Engineer: The target is a Clostridium sigma factor, or possibly one domain of it, with this sequence: MDFDYIESLVCKCKNGDMISKEKLANEFRPLIINISNRTFIDGYDRNDLKNECYQSLFKCVSLYNLEKHKFVAYATNAIKNNINDLIKHVRTRSSTNGDDALSLHADVE

The starting minibinder is: MSTLELMDLLDKIEEEKLDEQIEEIAKLIKKDMGLDEEEKEDMVKFTMMQMYAQYGDEKIAKEAAKIVYEVLFN

The predicted pose of the binder on its target:
Amino acid sequence: MDFDYIESLVCKCKNGDMISKEKLANEFRPLIINISNRTFIDGYDRNDLKNECYQSLFKCVSLYNLEKHKFVAYATNAIKNNINDLIKHVRTRSSTNGDDALSLHADVE
Amino acid sequence: MSTLELMDLLDKIEEEKLDEQIEEIAKLIKKDMGLDEEEKEDMVKFTMMQMYAQYGDEKIAKEAAKIVYEVLFN
């Protein structure tokens, strides 16, 4: 894996290059496949988990500051955190399913 | 062993014991995860990405990936 190459792909993705978007997704496939094949979240199949990981990846492209630090570290941590947050959300939904707690939080704004 | 459990093990690695602890984890991967050859290649790349995320150091990430490769393919 060439981490500088990944930085160049991210720069091109920010400029709307669709070929670089596909190439960037391919560089992250080992991480995403490992997560989606070997993580179990109630109500999520393997494709659901893949979609969650790719959405996190491209959200990272949008938010990434090219001058800050290396994209691989940023996106890997963001994907991991998103999956952990999803686990917590599913557990909270399961334990409060049928309760009004989620509705009340949504209305507090 | 789930991927999240593996990531937790990798997070606990002590940098001064990197080689020893990576080798131990690679042996657990080989024993417990039942990887085919394509999955072994993906696991090597996964380890490199995770260790780079943890240390921000390409040399450390590549060293860890080399150890995992040698354990999984031998």

Analyst: Nothing here is measured in a lab; every structure and outcome is a computed prediction.

Engineer: The first round puts Met33→Asn and Ala53→Trp into the binder. Should I expect stronger binding?

Analyst: No, expect a large decline, with no reliable bound arrangement predicted. Met33 originally rests against target Arg38, and Ala53 against target Ala73 and Thr76. Tryptophan may be too bulky for alanine's place, but either swap could be responsible.

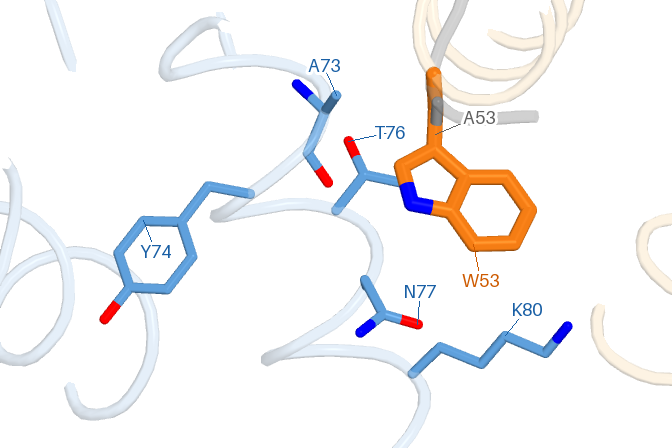
Ala53→Trp near target Ala73, Thr76, Asn77 and Lys80, with the old side chain gray, the new one orange and target residues blue. Only one of the repeated predictions is pictured each time, with dashes for its possible hydrogen bonds; the description keeps to bonds found in a majority of the models.

Engineer: After Asp8→Trp in the first helix, how does the binder compare with the starting design?

Analyst: It is predicted to bind comparably, so the swap is dropped. Asp8 only grazes target Lys80, and tryptophan finds no lasting partner, which suggests this position lies at the rim of the interface.

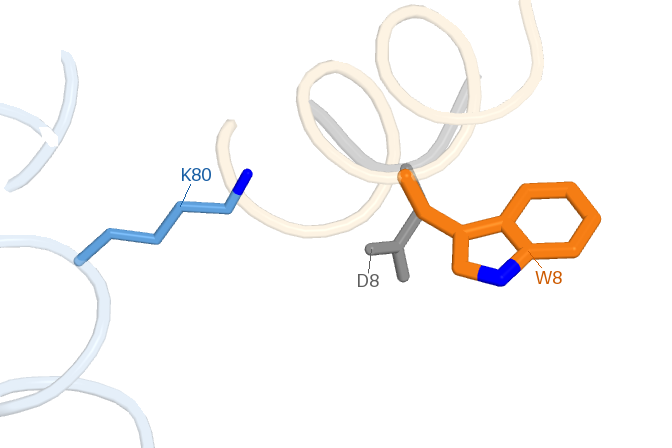
Asp8→Trp beside target Lys80.

Engineer: If the binder acquires Thr3→Ile and Met33→Phe, which way does binding move?

Analyst: Sharply upward, most likely, and this becomes the working design. Ile3 gives up threonine's hydrogen bonds to the backbone of target Asn34 and Arg38, and packs against those residues instead. Phe33 also loses a hydrogen bond to Arg38 but still leans on it. Arginine's long hydrocarbon stem can suit nonpolar neighbors, which may explain the gain, though the swaps can't be credited separately.

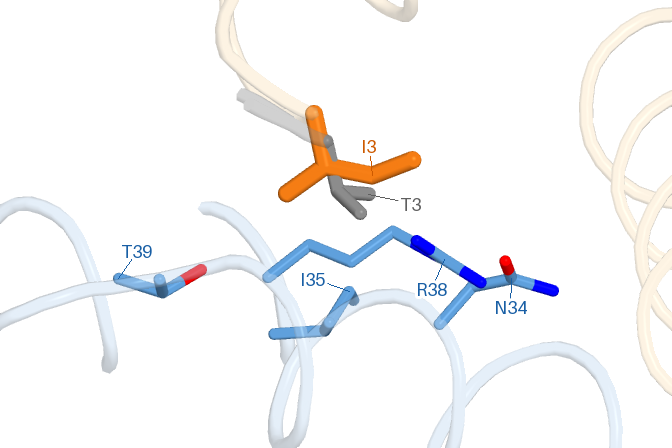
Thr3→Ile among target Asn34, Ile35, Arg38 and Thr39.

Engineer: Would Ile3→Trp with Asp8→Val boost binding?

Analyst: No, a steep drop is predicted. Trp3 leaves target Asn34 and reaches target Ile35 and Lys80. Val8 cannot keep the salt bridge that Asp8 now makes with Lys80, and the binder's Asp11 and Glu39 lose their bridges to target Lys80 and Arg38. The large ring may be disturbing the fit.

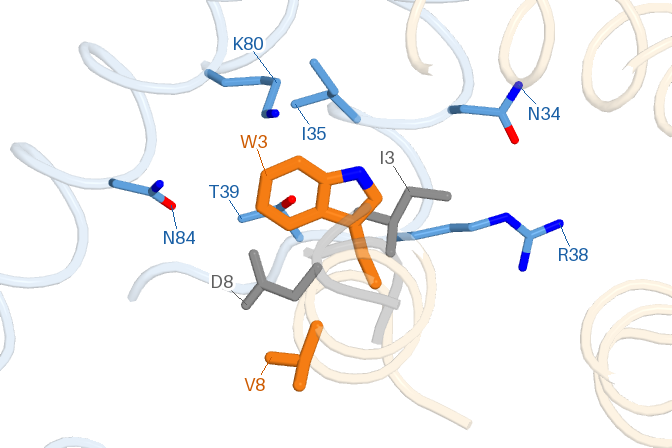
Ile3→Trp and Asp8→Val with target Asn34, Ile35, Arg38 and Lys80.

Engineer: How does a binder with Asp8→Glu and Glu58→Tyr compare with the working design?

Analyst: It is predicted to bind far worse, and the model can't place it with confidence. Asp8 had paired with target Lys80, and Glu58, in the fourth helix, had lain against target Phe3. Glu8 keeps the charge, so I suspect Tyr58, but there are no dependable contacts to confirm that.

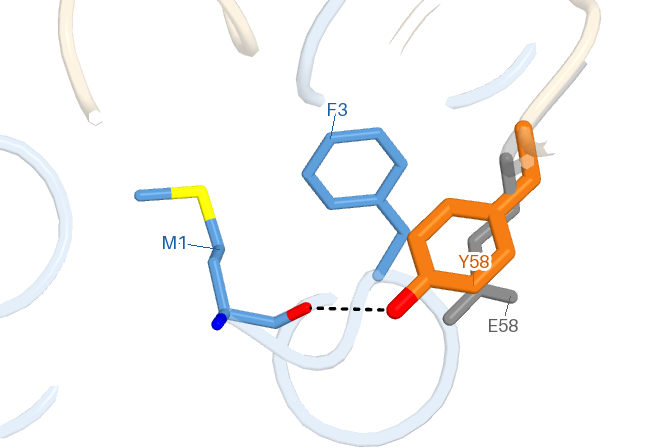
Glu58→Tyr near target Met1 and Phe3.

Engineer: Suppose the third helix takes Asp42→Asn and Tyr52→Asn. Where does binding go?

Analyst: Most likely a long way down. Neutral Asn42 loses aspartate's salt bridge to target Arg29 and its packing on target Pro30. Asn52 still touches target Phe3 but no longer reaches Val72, and binder Met49 loses that valine too. Both the missing charge and the missing ring are plausible causes.

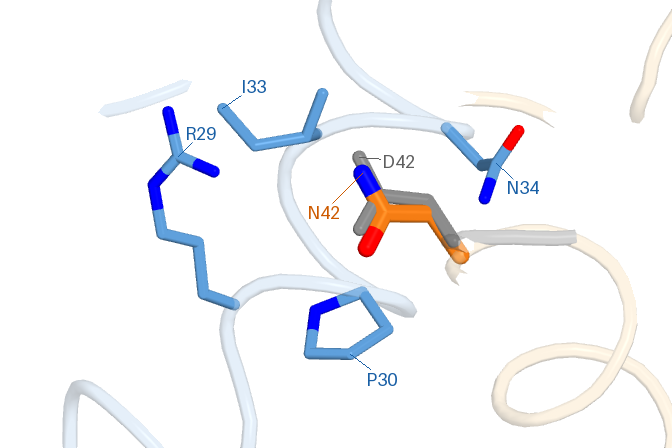
Asp42→Asn with target Arg29, Pro30, Ile33 and Asn34.

Engineer: Should I expect a boost from Met48→Glu, also in the third helix?

Analyst: Yes, a clear boost is likely, and the working design takes it. Methionine only packs on target Met1. Glutamate keeps that contact, adds target Phe3, and hydrogen-bonds to the backbone of Met1, as binder Lys62 now does too. The start of the target chain seems to suit a long side chain with a polar tip.

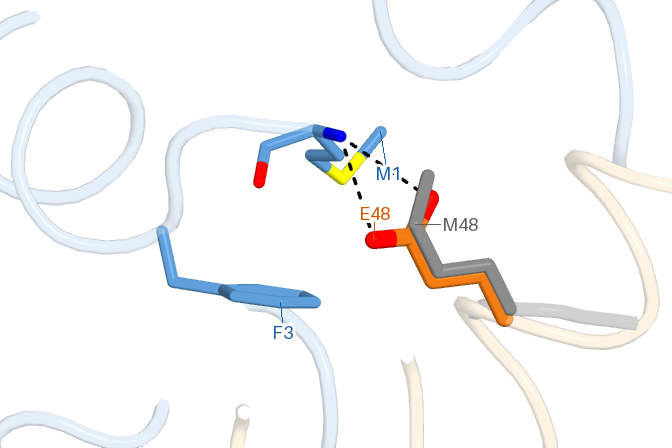
Met48→Glu beside target Met1 and Phe3.

Engineer: Following Met43→Asn and Ala53→Gln, how does the binder compare?

Analyst: Its predicted binding is much weaker. Asn43 gains a hydrogen bond to target Arg38, which methionine hardly reached. Gln53 keeps alanine's packing and adds a hydrogen bond to target Lys80. However, binder Glu39 and Asp8 lose their salt bridges to those same residues, so the new bonds may be displacing better ones.

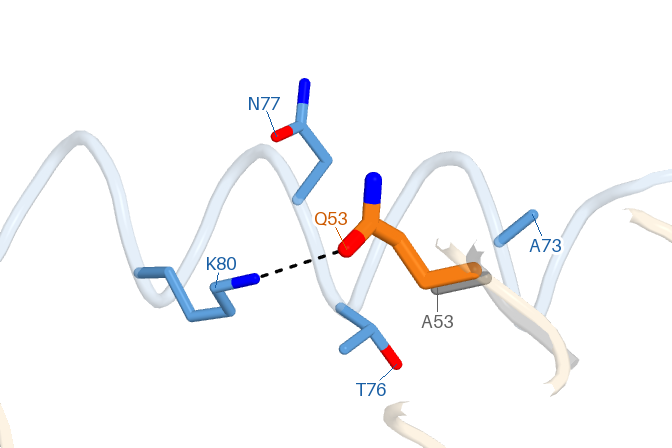
Ala53→Gln among target Ala73, Thr76, Asn77 and Lys80.

Engineer: With Glu48→Asn and Tyr52→Phe, which direction would binding take?

Analyst: Strongly downward, by the prediction. Phe52 retains tyrosine's packing on target Phe3 and Val72. The shorter Asn48 loses target Met1 and only brushes Phe3, and binder Lys62 lets go of Met1 as well. That points toward position 48, without ruling out a role for tyrosine's hydroxyl.

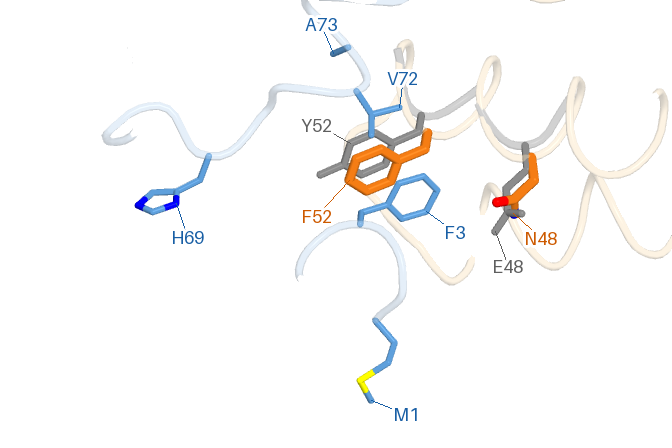
Tyr52→Phe and Glu48→Asn near target Met1, Phe3, Val72 and Ala73.

Engineer: Should Ile13→Val with Met51→Ile strengthen binding?

Analyst: Yes, a clear gain is predicted, and both join the working design. Neither the loop position 13 nor position 51 in the third helix steadily touches the target, before or after, and binder Asp8 even loses its bridge to target Lys80. The contacts don't explain this gain; an effect on the binder's own fold is one guess.

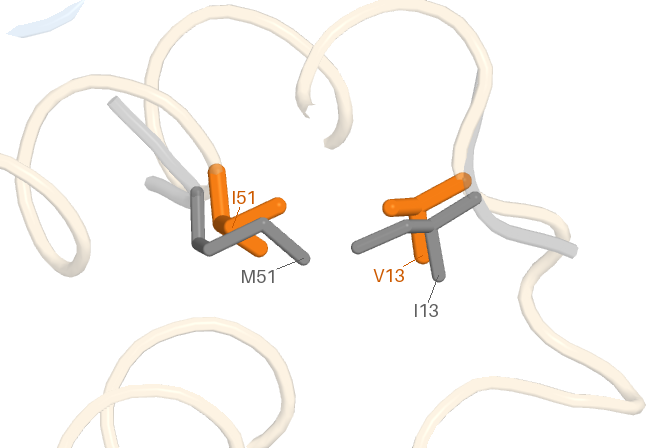
Ile13→Val and Met51→Ile, with no target residue close enough to draw.

Engineer: How does the binder fare against the working design after Lys31→Arg and Leu35→Met?

Analyst: About equally in the model, so neither is kept. Position 31, in the second helix, has no steady target contact with either side chain, and loop position 35 merely skims target Arg38 both ways. These mild swaps probably lie too far out to matter.

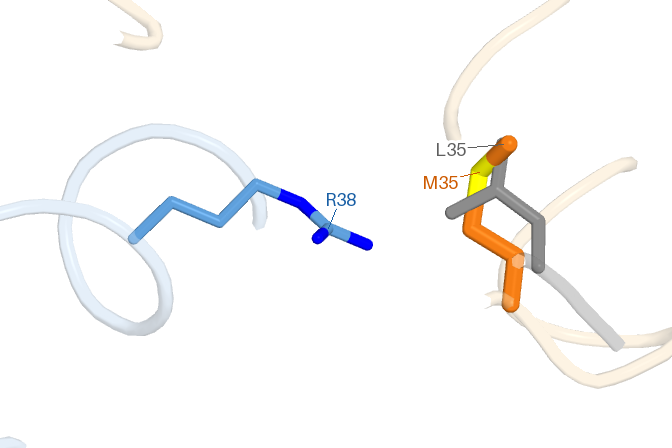
Leu35→Met near target Arg38.

Engineer: If it acquires Ile3→Met and Met49→Asn, where does binding head?

Analyst: Probably far downward, with no trustworthy complex predicted. Ile3 had packed on target Asn34 and Arg38, while Met49 had nestled among target Met1, Phe28, Leu31 and Val72. A short polar asparagine seems poorly suited to that greasy patch, though Met3 may contribute.

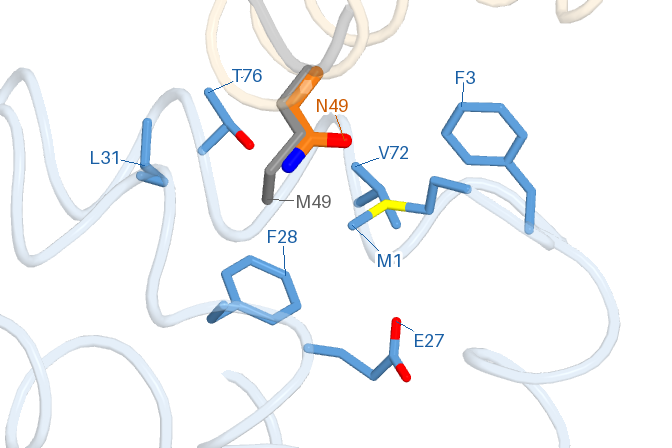
Met49→Asn, with the variant laid onto the earlier design's pose, near target Met1, Phe28, Leu31 and Val72.

Engineer: Should I expect a boost from Met7→Tyr and Glu38→Asp?

Analyst: No, expect essentially no change, and the working design stands. Tyr7 keeps methionine's contact with target Lys80 but loses target Ile35, which binder Ile3 picks up. Asp38 gives up only a faint touch on target Arg29. The small shifts may cancel out.

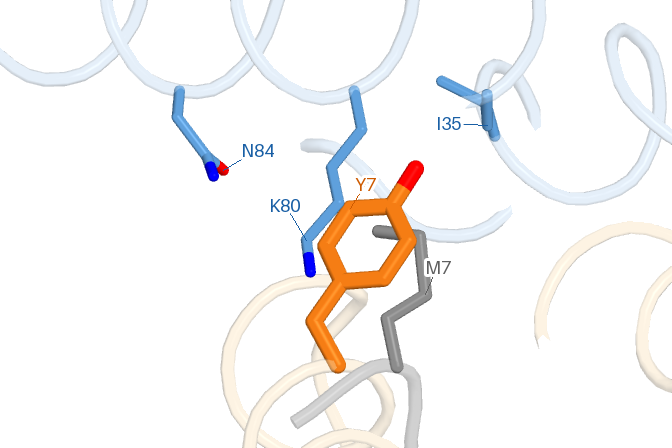
Met7→Tyr with target Ile35, Lys80 and Asn84.

Engineer: Following Asp42→Trp and Gln50→Asp, how does it compare?

Analyst: It is expected to bind much more weakly. Trp42 packs on target Pro30 and Ile33 but cannot form the salt bridge to target Arg29. Position 50 makes only glancing contacts either way. Both replacements of Asp42 lose that bridge and fare badly, suggesting the charge matters, although each comes with another swap.

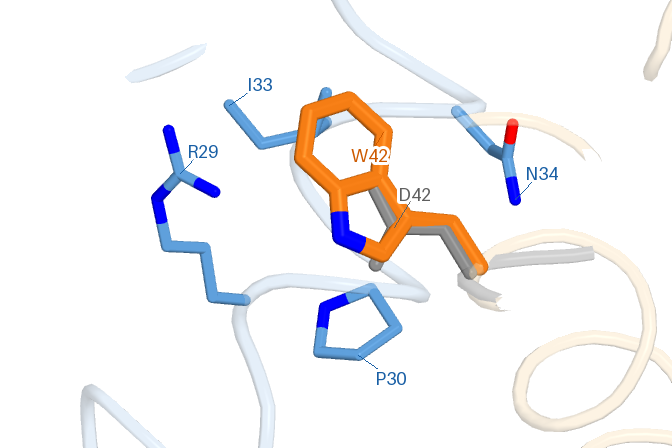
Asp42→Trp with target Arg29, Pro30, Ile33 and Asn34.

Engineer: Which way would Glu23→Lys, in the second helix, move binding?

Analyst: Probably nowhere, so it isn't kept. Neither side chain makes lasting contact with the target, which is presumably why even a charge reversal is tolerated.

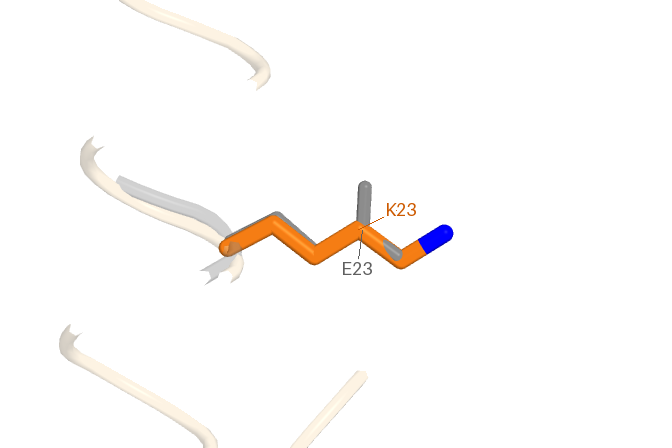
Glu23→Lys, with no target residue near enough to show.

Engineer: Would Phe46→Leu with Glu48→Tyr improve binding?

Analyst: No, a large loss is predicted. Leu46 still packs on target Leu31 and Asn34, though with less surface to offer. Tyr48 touches target Phe3 but loses target Met1, and binder Lys62 loses its hydrogen bond there too. The damage resembles that with Asn48, but the smaller residue at 46 may share the blame.

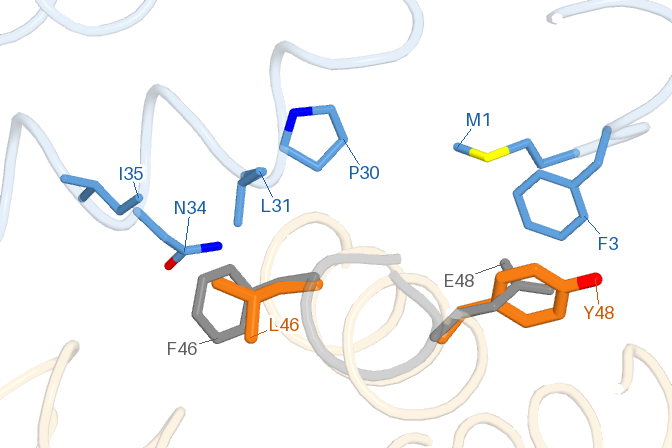
Phe46→Leu and Glu48→Tyr near target Met1, Phe3, Leu31 and Asn34.

Engineer: And how does Ile3→Thr with Glu48→Gln compare with the working design?

Analyst: It is predicted to bind worse, though less drastically, and is dropped. Thr3 restores its hydrogen bonds to target Asn34 and Arg38, while binder Glu39 loses its bridge to Arg38. Gln48 keeps glutamate's contacts, yet binder Lys62 again releases target Met1. Glutamate's charge may help hold that lysine in place, but the two swaps can't be separated.

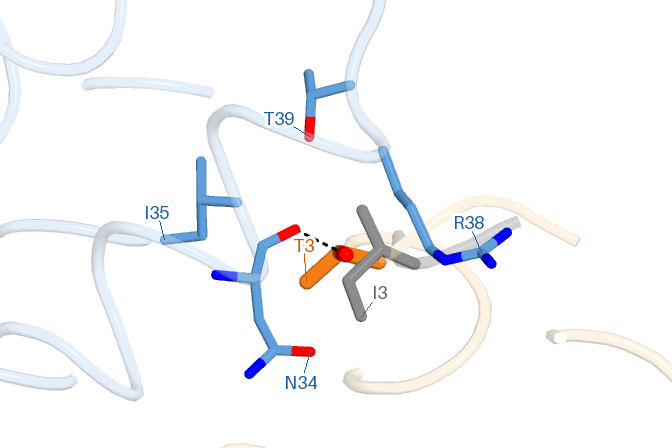
Ile3→Thr among target Asn34, Ile35, Arg38 and Thr39.

Engineer: Which design comes out best overall?

Analyst: The one carrying Thr3→Ile, Met33→Phe, Met48→Glu, Ile13→Val and Met51→Ile. It is predicted to bind far better than the start, with a confidently modelled interface: MSILELMDLLDKVEEEKLDEQIEEIAKLIKKDFGLDEEEKEDMVKFTEMQIYAQYGDEKIAKEAAKIVYEVLFN

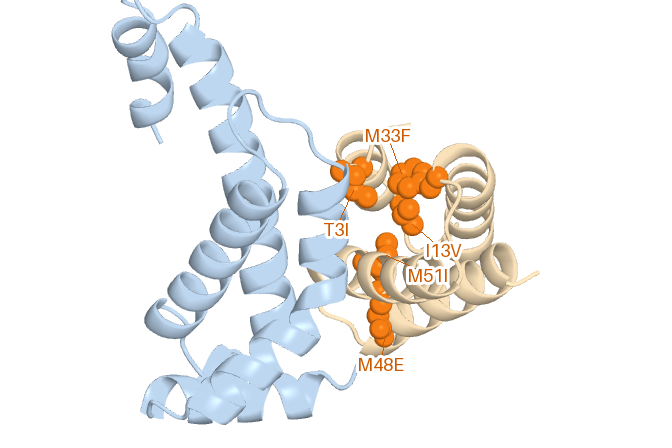
The whole final complex, with the target pale blue, the binder pale orange and side chains that differ from the start as orange spheres.

Engineer: So what does this target want from a binder?

Analyst: The predictions favor a nonpolar center on the binder's third helix: Phe46 on target Leu31 and Asn34, Met49 among target Met1, Phe28, Leu31 and Val72, and Tyr52 on target Phe3 and Val72. A small residue seems to suit binder position 53, against target Thr76. Around target Arg38, they favor the binder's nonpolar pair Ile3 and Phe33.

They also favor binder acids facing the target's basic residues: Asp11 to Lys80, Glu39 to Arg38 and Asp42 to Arg29. The best-isolated gain is binder Glu48, which joins Lys62 in hydrogen-bonding to the backbone of target Met1.

They argue against short polar residues at binder positions 49 and 52, bulky ones at 3 and 53, and losing the acid at 42 or 48, although those warnings rest largely on paired swaps. Extra hydrogen bonds alone don't ensure better predicted binding.